The target is a DUF86 domain-containing protein, or possibly one domain of it: MKNQDIFLIDILDSLEKIEFYAEKGKDSFFQSSLIQDGIIRNLEIIGEATNRLDPSFHSLYPEIDWRGLISLRNILIHQYHRVDLNLIWSFVLKDIPELKEKIQVIHDKQRSSMH

The starting binder is an antibody Fv: VH: DVQLQESGPSLVKPSQTLSLTCSVTGDLGILSSISWIRKFPGNRLEYMGYVHYSGGTYYNPSLKSRISITRDTSKNQYYLDLNSVTTEDTATYYCANLGKGYWGQGTLVTVSA VL: DIVLTQSPATLSVTPGNSVSLSCRASQSILRALHWYQQKSHESPRLLIKFASKSMSGIPSRFSGSGSGTDFTLSINSVETEDFGMYFCQQSYTALRTFGGGTKLEIK

Predicted complex (target, then binder):
């Protein structure tokens, strides 16, 4: 398994955890610091894994907004006045399912290209 | 409650630039992208390219020398420019978010002298 | 470029009967195949993504199957509102491609 595949697996695992934590819905997310922290930590793991992928790997799969993922991580970690639970929930609701589908396809391609 | 709407001229002369706007209402999400697709007479669909929310792009190699897809983050608008058009560029043009299945209604652009 | 070949080009059916629409890819696209419906004067409507995942709000009579190169959209007990064009589209490569379409019409 290539080093890039390890980071893809990390991304997929964290996406699945986010979906699991979010399954009880918006009200549960806003009312539970445990759910919030679990989701936020896994978003950070996704950003870290994205940064560890080679720039050449990003170029191979332009269907992922890698720059957008990195930018969101920077907002969550580096701009305290910009941390917004509504923004995080919107990202979970609107972006996570599609991102998971795209990353899964890329991972399946990597496995299919083994000799 | 996401809606996409194409706008722009319905008639463009050969050699000019075709410029279209996709206006988006509602929340597509931060990692979303807008694609441009065209449907020729005879129902053939051609993927033209996309732009990510962050500004990254992909273009169909057959169009790469002529196409530009951009966005304005303050207006939630996405733009298609196709340079040096010919009558073969006559088509119905759509903007879409393919992952979520949102499409505009399409706008017919005719290229003729 | 990945070529998607849809067959038949036209499918005539009496409402209440079941039909299957075929999409064949020129190479394996794993499960990265999506089905659209487009009625006259309407935007394309995404029915099925990733070969078999139904979109929210799509009637259960629509289902998709297949992987690799051969894909099928099945419509169980066709209703009058189902008549129109059906397209397959692949997302295996950044250059998305579409099939030529199947017209479903009343017999």
């Amino acid at each position: 398994m290539k080093n890039q595949d390890i980071f893809l697996i990390d991304i997929l695992d964290s996406l699945e955890k986010i979906e699991f934590y979010a399954e009880k819905g918006k009200d549960s997310f806003f009312q539970s610091s445990l759910i919030q922290d679990g989701i936020i930590r896994n978003l950070e793991i996704i950003g870290e894994a994205t940064n560890r992928l080679d720039p050449s790997f990003h170029s191979l799969y332009p269907e992922i907004d890698w720059r957008g993922l990195i930018s969101l991580r920077n907002i969550l970690i580096h701009q305290y006045h910009r941390v917004d639970l509504n923004l995080i929930w919107s990202f979970v609701l609107k972006d996570i399912p599609e991102l998971k589908e795209k990353i899964q396809v890329i991972h399946d391609k990597q496995r299919s290209s083994m000799h | 409650d996401v809606q996409l709407q194409e706008s722009g001229p319905s008639l463009v002369k050969p050699s000019q630039t075709l410029s279209l706007t996709c206006s988006v209402t509602g929340d597509l999400g931060i990692l979303s992208s807008i694609s441009w697709i065209r449907k020729f007479p005879g129902n053939r669909l051609e993927y033209m390219g996309y732009v990510h929310y962050s500004g990254g792009t992909y273009y169909n190699p057959s169009l790469k020398s002529r196409i530009s897809i951009t966005r304005d983050t303050s207006k939630n608008q996405y733009y298609l420019d196709l340079n040096s058009v010919t009558t073969e560029d006559t088509a119905t043009y759509y903007c879409a978010n393919l992952g979520k299945g949102y499409w505009g209604q399409g706008t017919l652009v005719t290229v003729s002298a | 470029d990945i070529v998607l070949t849809q067959s038949p080009a036209t499918l005539s059916v009496t409402p209440g009967n079941s039909v299957s629409l075929s999409c064949r890819a020129s190479q394996s696209i794993l499960r990265a195949l999506h089905w659209y419906q487009q009625k006259s004067h309407e935007s394309p409507r995404l029915l099925i993504k990733f070969a078999s995942k139904s979109m929210s709000g799509i009637p259960s009579r629509f289902s998709g199957s297949g992987s690799g190169t051969d894909f099928t959209l099945s419509i169980n007990s066709v209703e009058t509102e189902d008549f129109g064009m059906y397209f397959c589209q692949q997302s295996y490569t950044a250059l998305r491609t579409f099939g030529g379409g199947t017209k479903l019409e009343i017999k």

The site combines a target loop, Pro62 to Asp65, with helical residues at Gly68 and Leu69 and from Ser90 to Ser112. VH meets the loop and the surface around target Phe91 and Asp95, while VL lies mainly along target Glu101 to Lys109. Numbering is sequential within each chain, not by an antibody scheme.

All structures and outcomes here are computed, not measured. Each trial edits the current lead, initially the starting binder, and is compared with it.

## Trial 1: VL Lys49Arg

What does the framework edit VL Lys49Arg do?

Result: It is computed to be neutral and is not kept. Both residues form a salt bridge with target Glu101, so either positive side chain seems to serve. Elsewhere, VH Tyr50 stops packing against target Pro62.

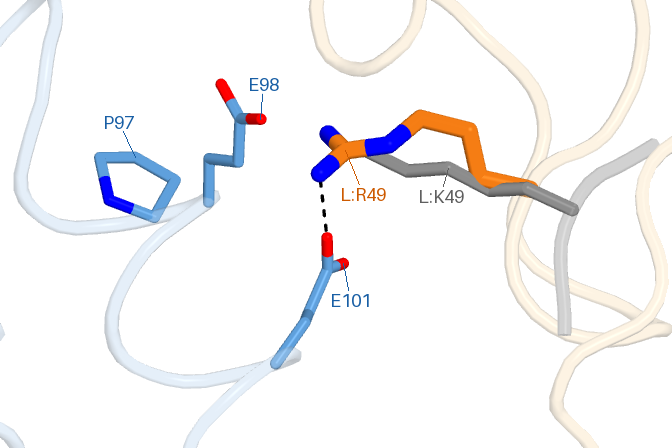
VL Lys49Arg near target Pro97, Glu98 and Glu101, with the old side chain gray, the new one orange and target residues blue. Dashes in these pictures mark polar contacts in a single prediction; a bond that most other predictions lack is treated as absent in the text.

## Trial 2: VH His52Phe

How does VH His52Phe, in CDR-H2, fare?

Result: The edit is computed to be favorable and enters the current lead. Phenylalanine keeps histidine's packing against target Glu63, Ile64 and Asp65 but gives up its hydrogen bond to the Pro62 backbone. VL Leu30 gains contact with target Lys109, while VH Tyr50 and Ser54 lose some contacts. A nonpolar ring may cover this loop well enough to outweigh those losses.

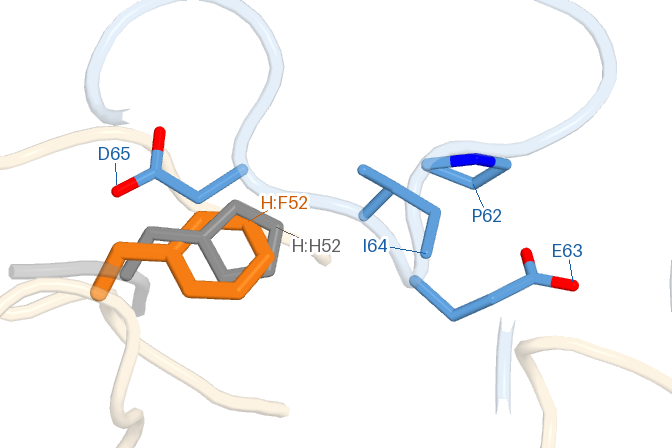
VH His52Phe beside target Pro62, Glu63, Ile64 and Asp65.

## Trial 3: VH Phe52Tyr

What follows when VH Phe52Tyr adds a hydroxyl to that ring?

Result: This is computed to be strongly unfavorable, so Phe52 stays. Tyrosine hydrogen-bonds to the backbone of target Pro62, Glu63 and Ile64, but no longer packs on Glu63, and VH Tyr50 loses its bond to that residue. The contacts do not clearly explain so large a drop. Perhaps fitting the hydroxyl costs more than its bonds repay.

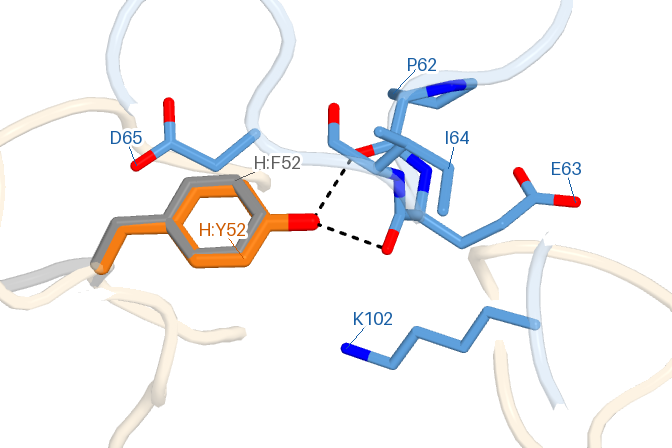
VH Phe52Tyr with target Pro62 to Asp65 and Lys102.

## Trial 4: VL Thr93Val

Does VL Thr93Val, in CDR-L3, make a difference?

Result: The computed effect is negligible, and the edit is set aside. Threonine only grazes target Lys109, and the similarly shaped valine has no consistent contact. The hydroxyl apparently contributes little.

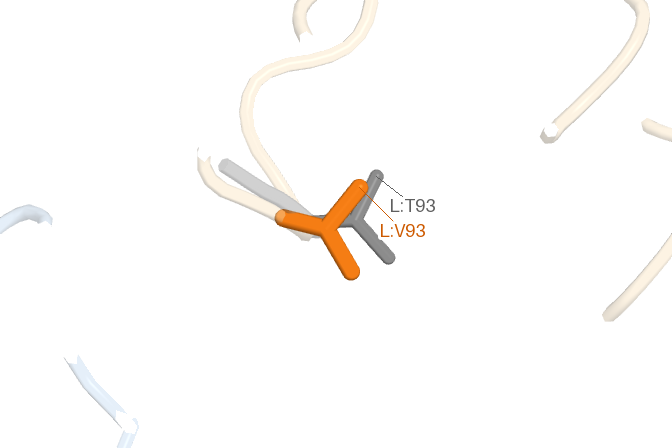
VL Thr93Val, with no target residue near enough to draw.

## Trial 5: VL Ala94Leu

What about VL Ala94Leu, one position along?

Result: It too is computed to be neutral, leaving the current lead unchanged. Leucine extends alanine's contact with target Pro62 to Glu63, while VH Tyr50 loses its hydrogen bond to the Glu63 backbone. There seems to be room for bulk here, but no net reward.

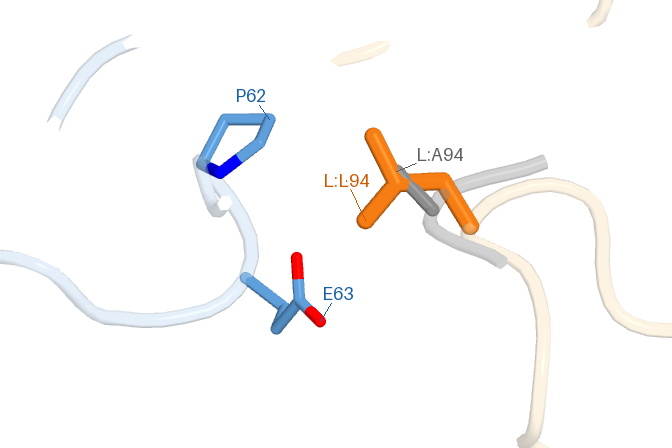
VL Ala94Leu next to target Pro62 and Glu63.

## Trial 6: VH Phe52Ser

What happens when VH Phe52Ser puts a small polar residue in CDR-H2?

Result: The edit is computed to be highly unfavorable and is dropped. Serine touches only target Asp65, abandoning the ring's packing on Glu63 and Ile64. A backbone hydrogen bond from VH Ser54 to target Asp65 and a salt bridge from VH Lys100 to target Asp95 appear, but do not compensate. Serine is probably too small to cover the loop.

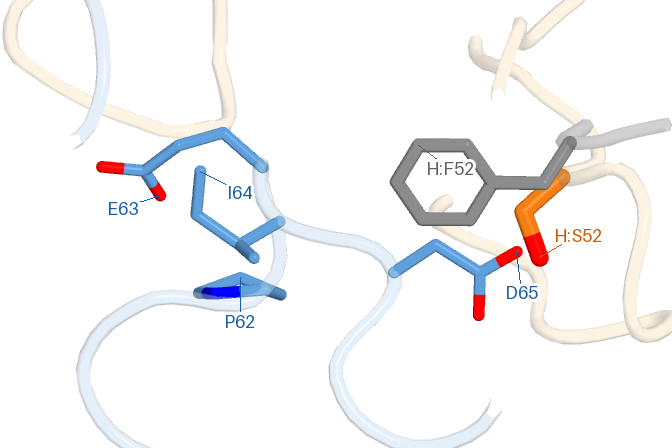
VH Phe52Ser facing target Pro62 to Asp65.

## Trial 7: VH Ser54Asp

How is VH Ser54Asp, also in CDR-H2, received?

Result: It is computed to be very unfavorable, and Ser54 remains. Serine hydrogen-bonds to target Asp65. The variant cannot be placed reliably on the target, so its contacts are unknown, but replacing a hydrogen-bond donor with a negative charge beside Asp65 plausibly causes repulsion.

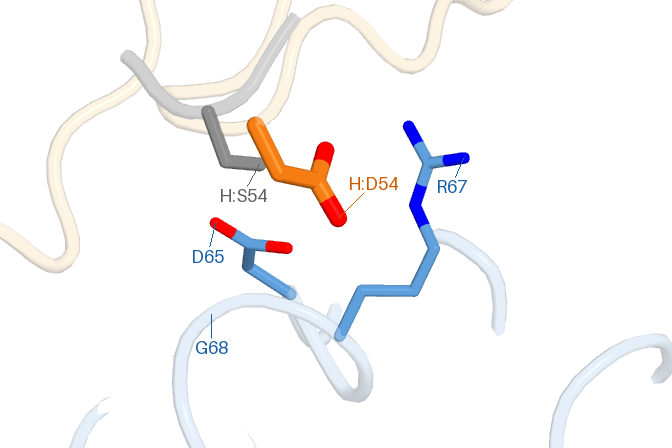
VH Ser54Asp, overlaid on the current lead's pose, near target Asp65, Arg67 and Gly68.

## Trial 8: VH Leu31His

What is the effect of VH Leu31His, in CDR-H1?

Result: A large unfavorable change is computed, so the edit is discarded. Leucine packs against target Asp65, Gly68, Leu69, Phe91 and Asp95, and its backbone hydrogen-bonds to Asp95. Histidine keeps all of this except the Asp65 contact. A flat, polar ring may fit this partly hydrophobic patch less well than a branched aliphatic chain.

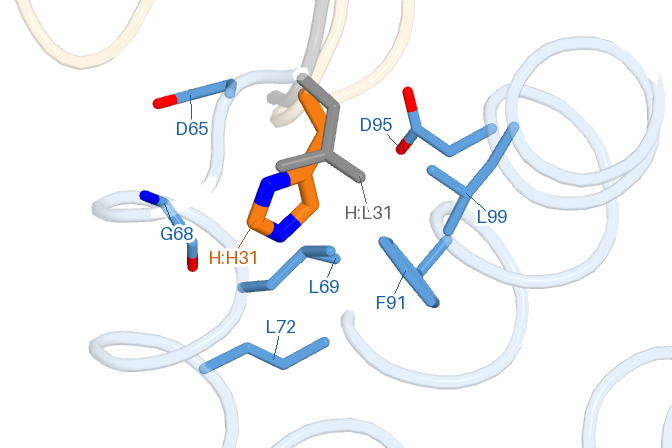
VH Leu31His among target Asp65, Gly68, Leu69, Phe91 and Asp95.

## Trial 9: VH Leu31Phe

And with a nonpolar ring there, in VH Leu31Phe?

Result: This is also computed to be strongly unfavorable, and Leu31 stays. Phenylalanine loses target Asp65, reaches Leu72 and retains the other contacts. Polarity alone cannot explain both outcomes, which suggests that leucine's shape matters.

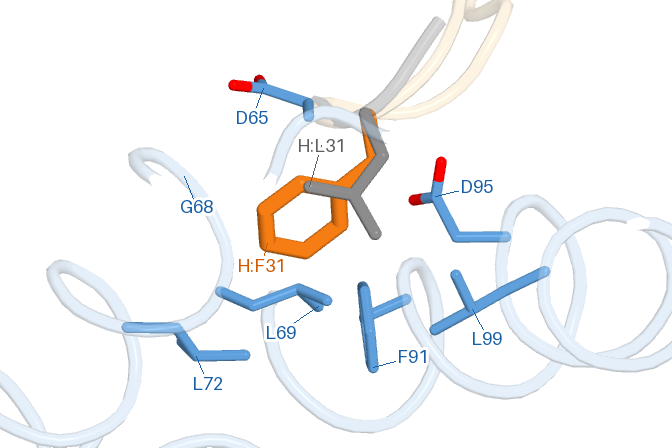
VH Leu31Phe among target Gly68, Leu69, Leu72, Phe91 and Asp95.

## Trial 10: VH Gly29Gln

What comes of adding a side chain to CDR-H1 with VH Gly29Gln?

Result: The computed outcome is markedly unfavorable, and the edit is not kept. Glycine just brushes target Lys94 and Asp95. Glutamine hydrogen-bonds to target Ser90 and packs on Ser90, Phe91 and Asp95, and VH Lys100 gains a salt bridge to Asp95. However, VH Asp27 loses its hydrogen bonds to target Ser90 and Lys94, and VH Ile30 its backbone bond to Asp95. The new side chain seems to disturb its neighbors' hold.

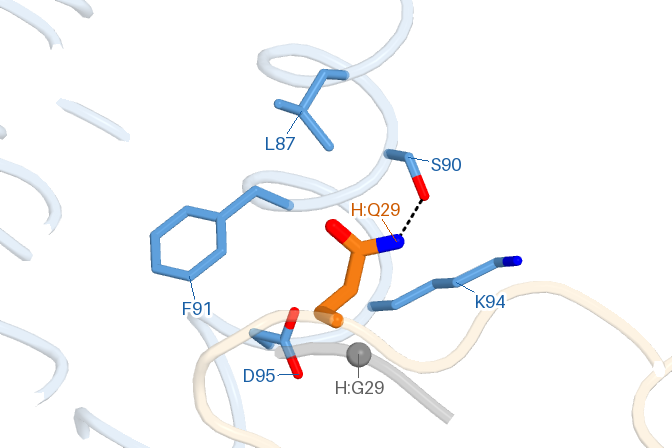
VH Gly29Gln near target Ser90, Phe91, Lys94 and Asp95.

## Trial 11: VL Ala32Val

How does VL Ala32Val, in CDR-L1, compare?

Result: It is computed to be favorable and joins VH Phe52 in the current lead. Alanine has no lasting target contact, whereas valine packs against target Val105. Two extra methyl groups probably close a small hydrophobic gap. The gain comes despite VH Tyr50 losing its hydrogen bond to the target Glu63 backbone.

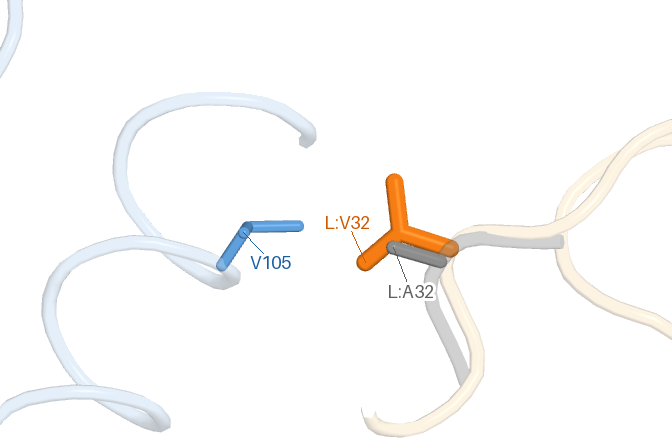
VL Ala32Val beside target Val105.

## Trial 12: VH Gly29Leu

What does a hydrophobic side chain do in VH Gly29Leu?

Result: The edit is computed to be strongly unfavorable, so Gly29 remains. Leucine lacks even glycine's light contact with target Lys94 and Asp95. VH Asp27 gains a salt bridge to Lys94, but VL Lys49 loses its bridge to target Glu101, and VH Ile30 again loses its backbone bond to Asp95. That loss, shared with glutamine, suggests CDR-H1 needs glycine's small size or backbone freedom.

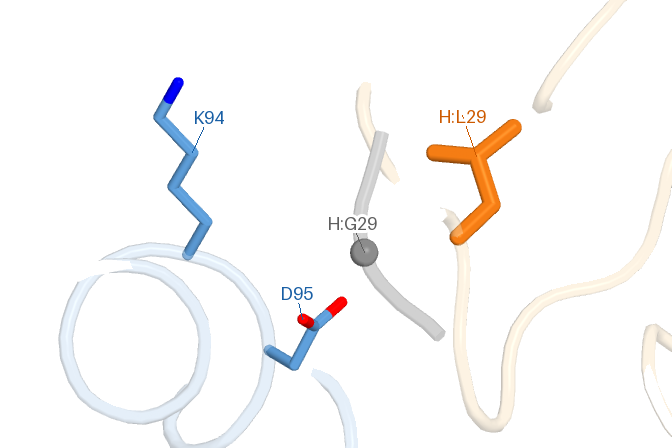
VH Gly29Leu near target Lys94 and Asp95.

## Trial 13: VH Ile30Tyr

How does the adjacent edit VH Ile30Tyr turn out?

Result: It is computed to be about neutral and is not adopted. Tyrosine preserves isoleucine's packing on target Phe91 and its backbone hydrogen bond to Asp95. It also reaches target Gly68, and VH Leu31 picks up Leu99. Position 30 appears to have room for a ring, though the added contacts bring no clear benefit.

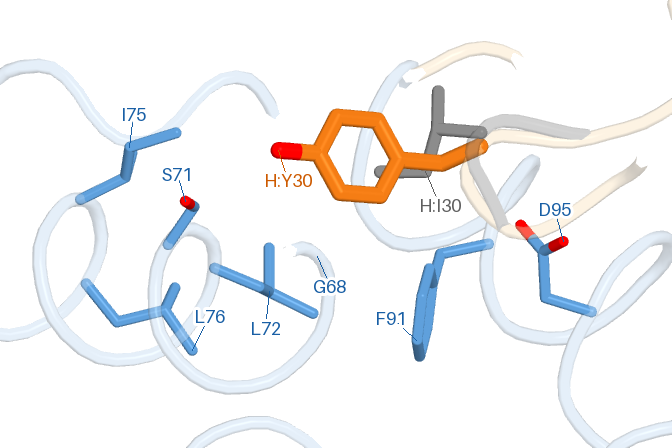
VH Ile30Tyr with target Gly68, Leu72, Phe91 and Asp95.

## Trial 14: VL Ala94Pro

What does VL Ala94Pro bring to CDR-L3?

Result: No appreciable change is computed, and Ala94 stays. In the current lead, alanine only skims target Pro62, while proline packs against it. As with leucine, more contact here seems to count for little.

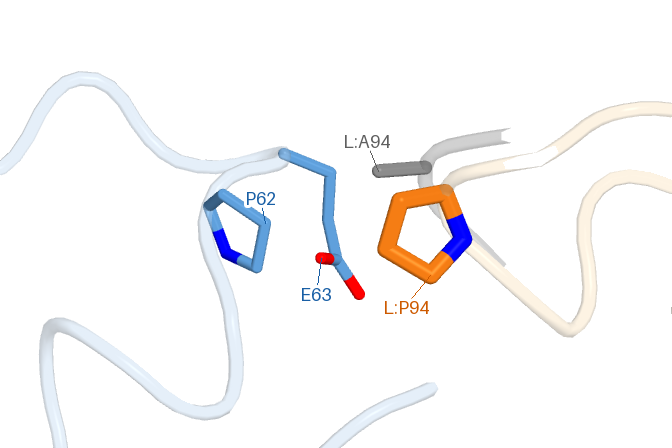
VL Ala94Pro next to target Pro62 and Glu63.

## Trial 15: VL Arg31Asn

Does removing a CDR-L1 charge with VL Arg31Asn matter?

Result: The edit is computed to be neutral and is left out. Arginine forms a salt bridge with target Asp108 in the starting binder, but has no stable target contact in the current lead. Neither does asparagine, which probably explains the tie.

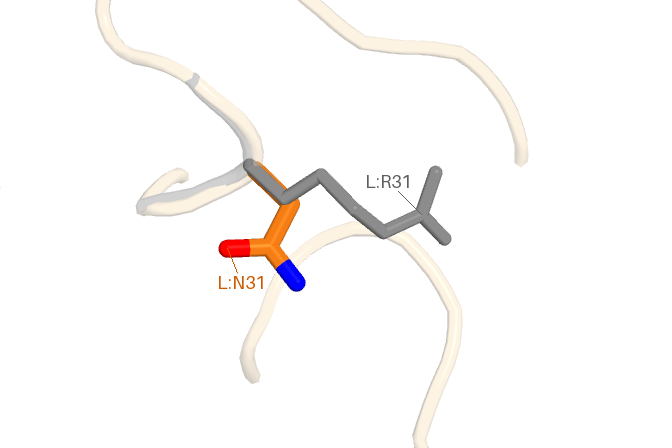
VL Arg31Asn, with no target residue within drawing range.

## The resulting design

The best design overall carries VH His52Phe and VL Ala32Val. Together they are computed to be strongly favorable relative to the start, and the interface is modelled with confidence.

Its sequence is: VH: DVQLQESGPSLVKPSQTLSLTCSVTGDLGILSSISWIRKFPGNRLEYMGYVFYSGGTYYNPSLKSRISITRDTSKNQYYLDLNSVTTEDTATYYCANLGKGYWGQGTLVTVSA VL: DIVLTQSPATLSVTPGNSVSLSCRASQSILRVLHWYQQKSHESPRLLIKFASKSMSGIPSRFSGSGSGTDFTLSINSVETEDFGMYFCQQSYTALRTFGGGTKLEIK

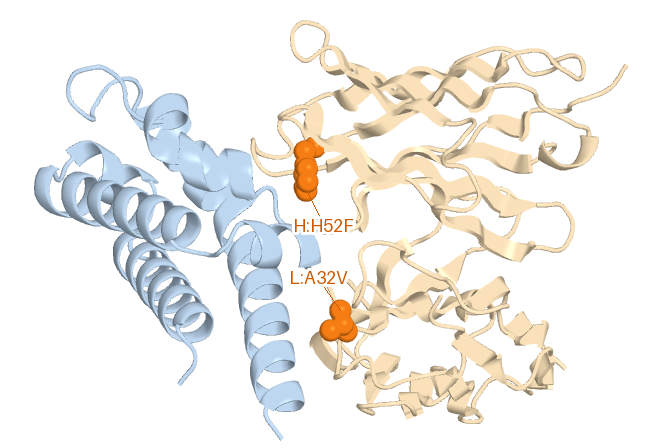
The whole final complex, with the target pale blue, the binder pale orange and side chains that differ from the start as orange spheres.

## What this target wants

The predictions favor closely fitted nonpolar side chains at three places: phenylalanine at VH 52 over target Glu63 to Asp65, leucine at VH 31 against target Leu69 and Phe91, and valine at VL 32 against target Val105. They also favor glycine at VH 29, which seems to preserve CDR-H1's bonds to target Asp95, and serine at VH 54 facing target Asp65.

Positive side chains meet the target's acidic helix face, with VH Lys100 at Glu98 and VL Lys49 and Lys53 at Glu101. Of these, only VL 49 is varied, and arginine does equally well there. VH Asp27 and Tyr50 and VL Leu30, Phe50 and Tyr92 supply further, untested contacts. VH 30 and VL 31, 93 and 94 tolerate the edits tried without gaining from them.

The predictions argue against tyrosine or serine at VH 52, rings at VH 31, bulk at VH 29 and a negative charge at VH 54. On this surface they reward fit more than added contacts or hydrogen bonds.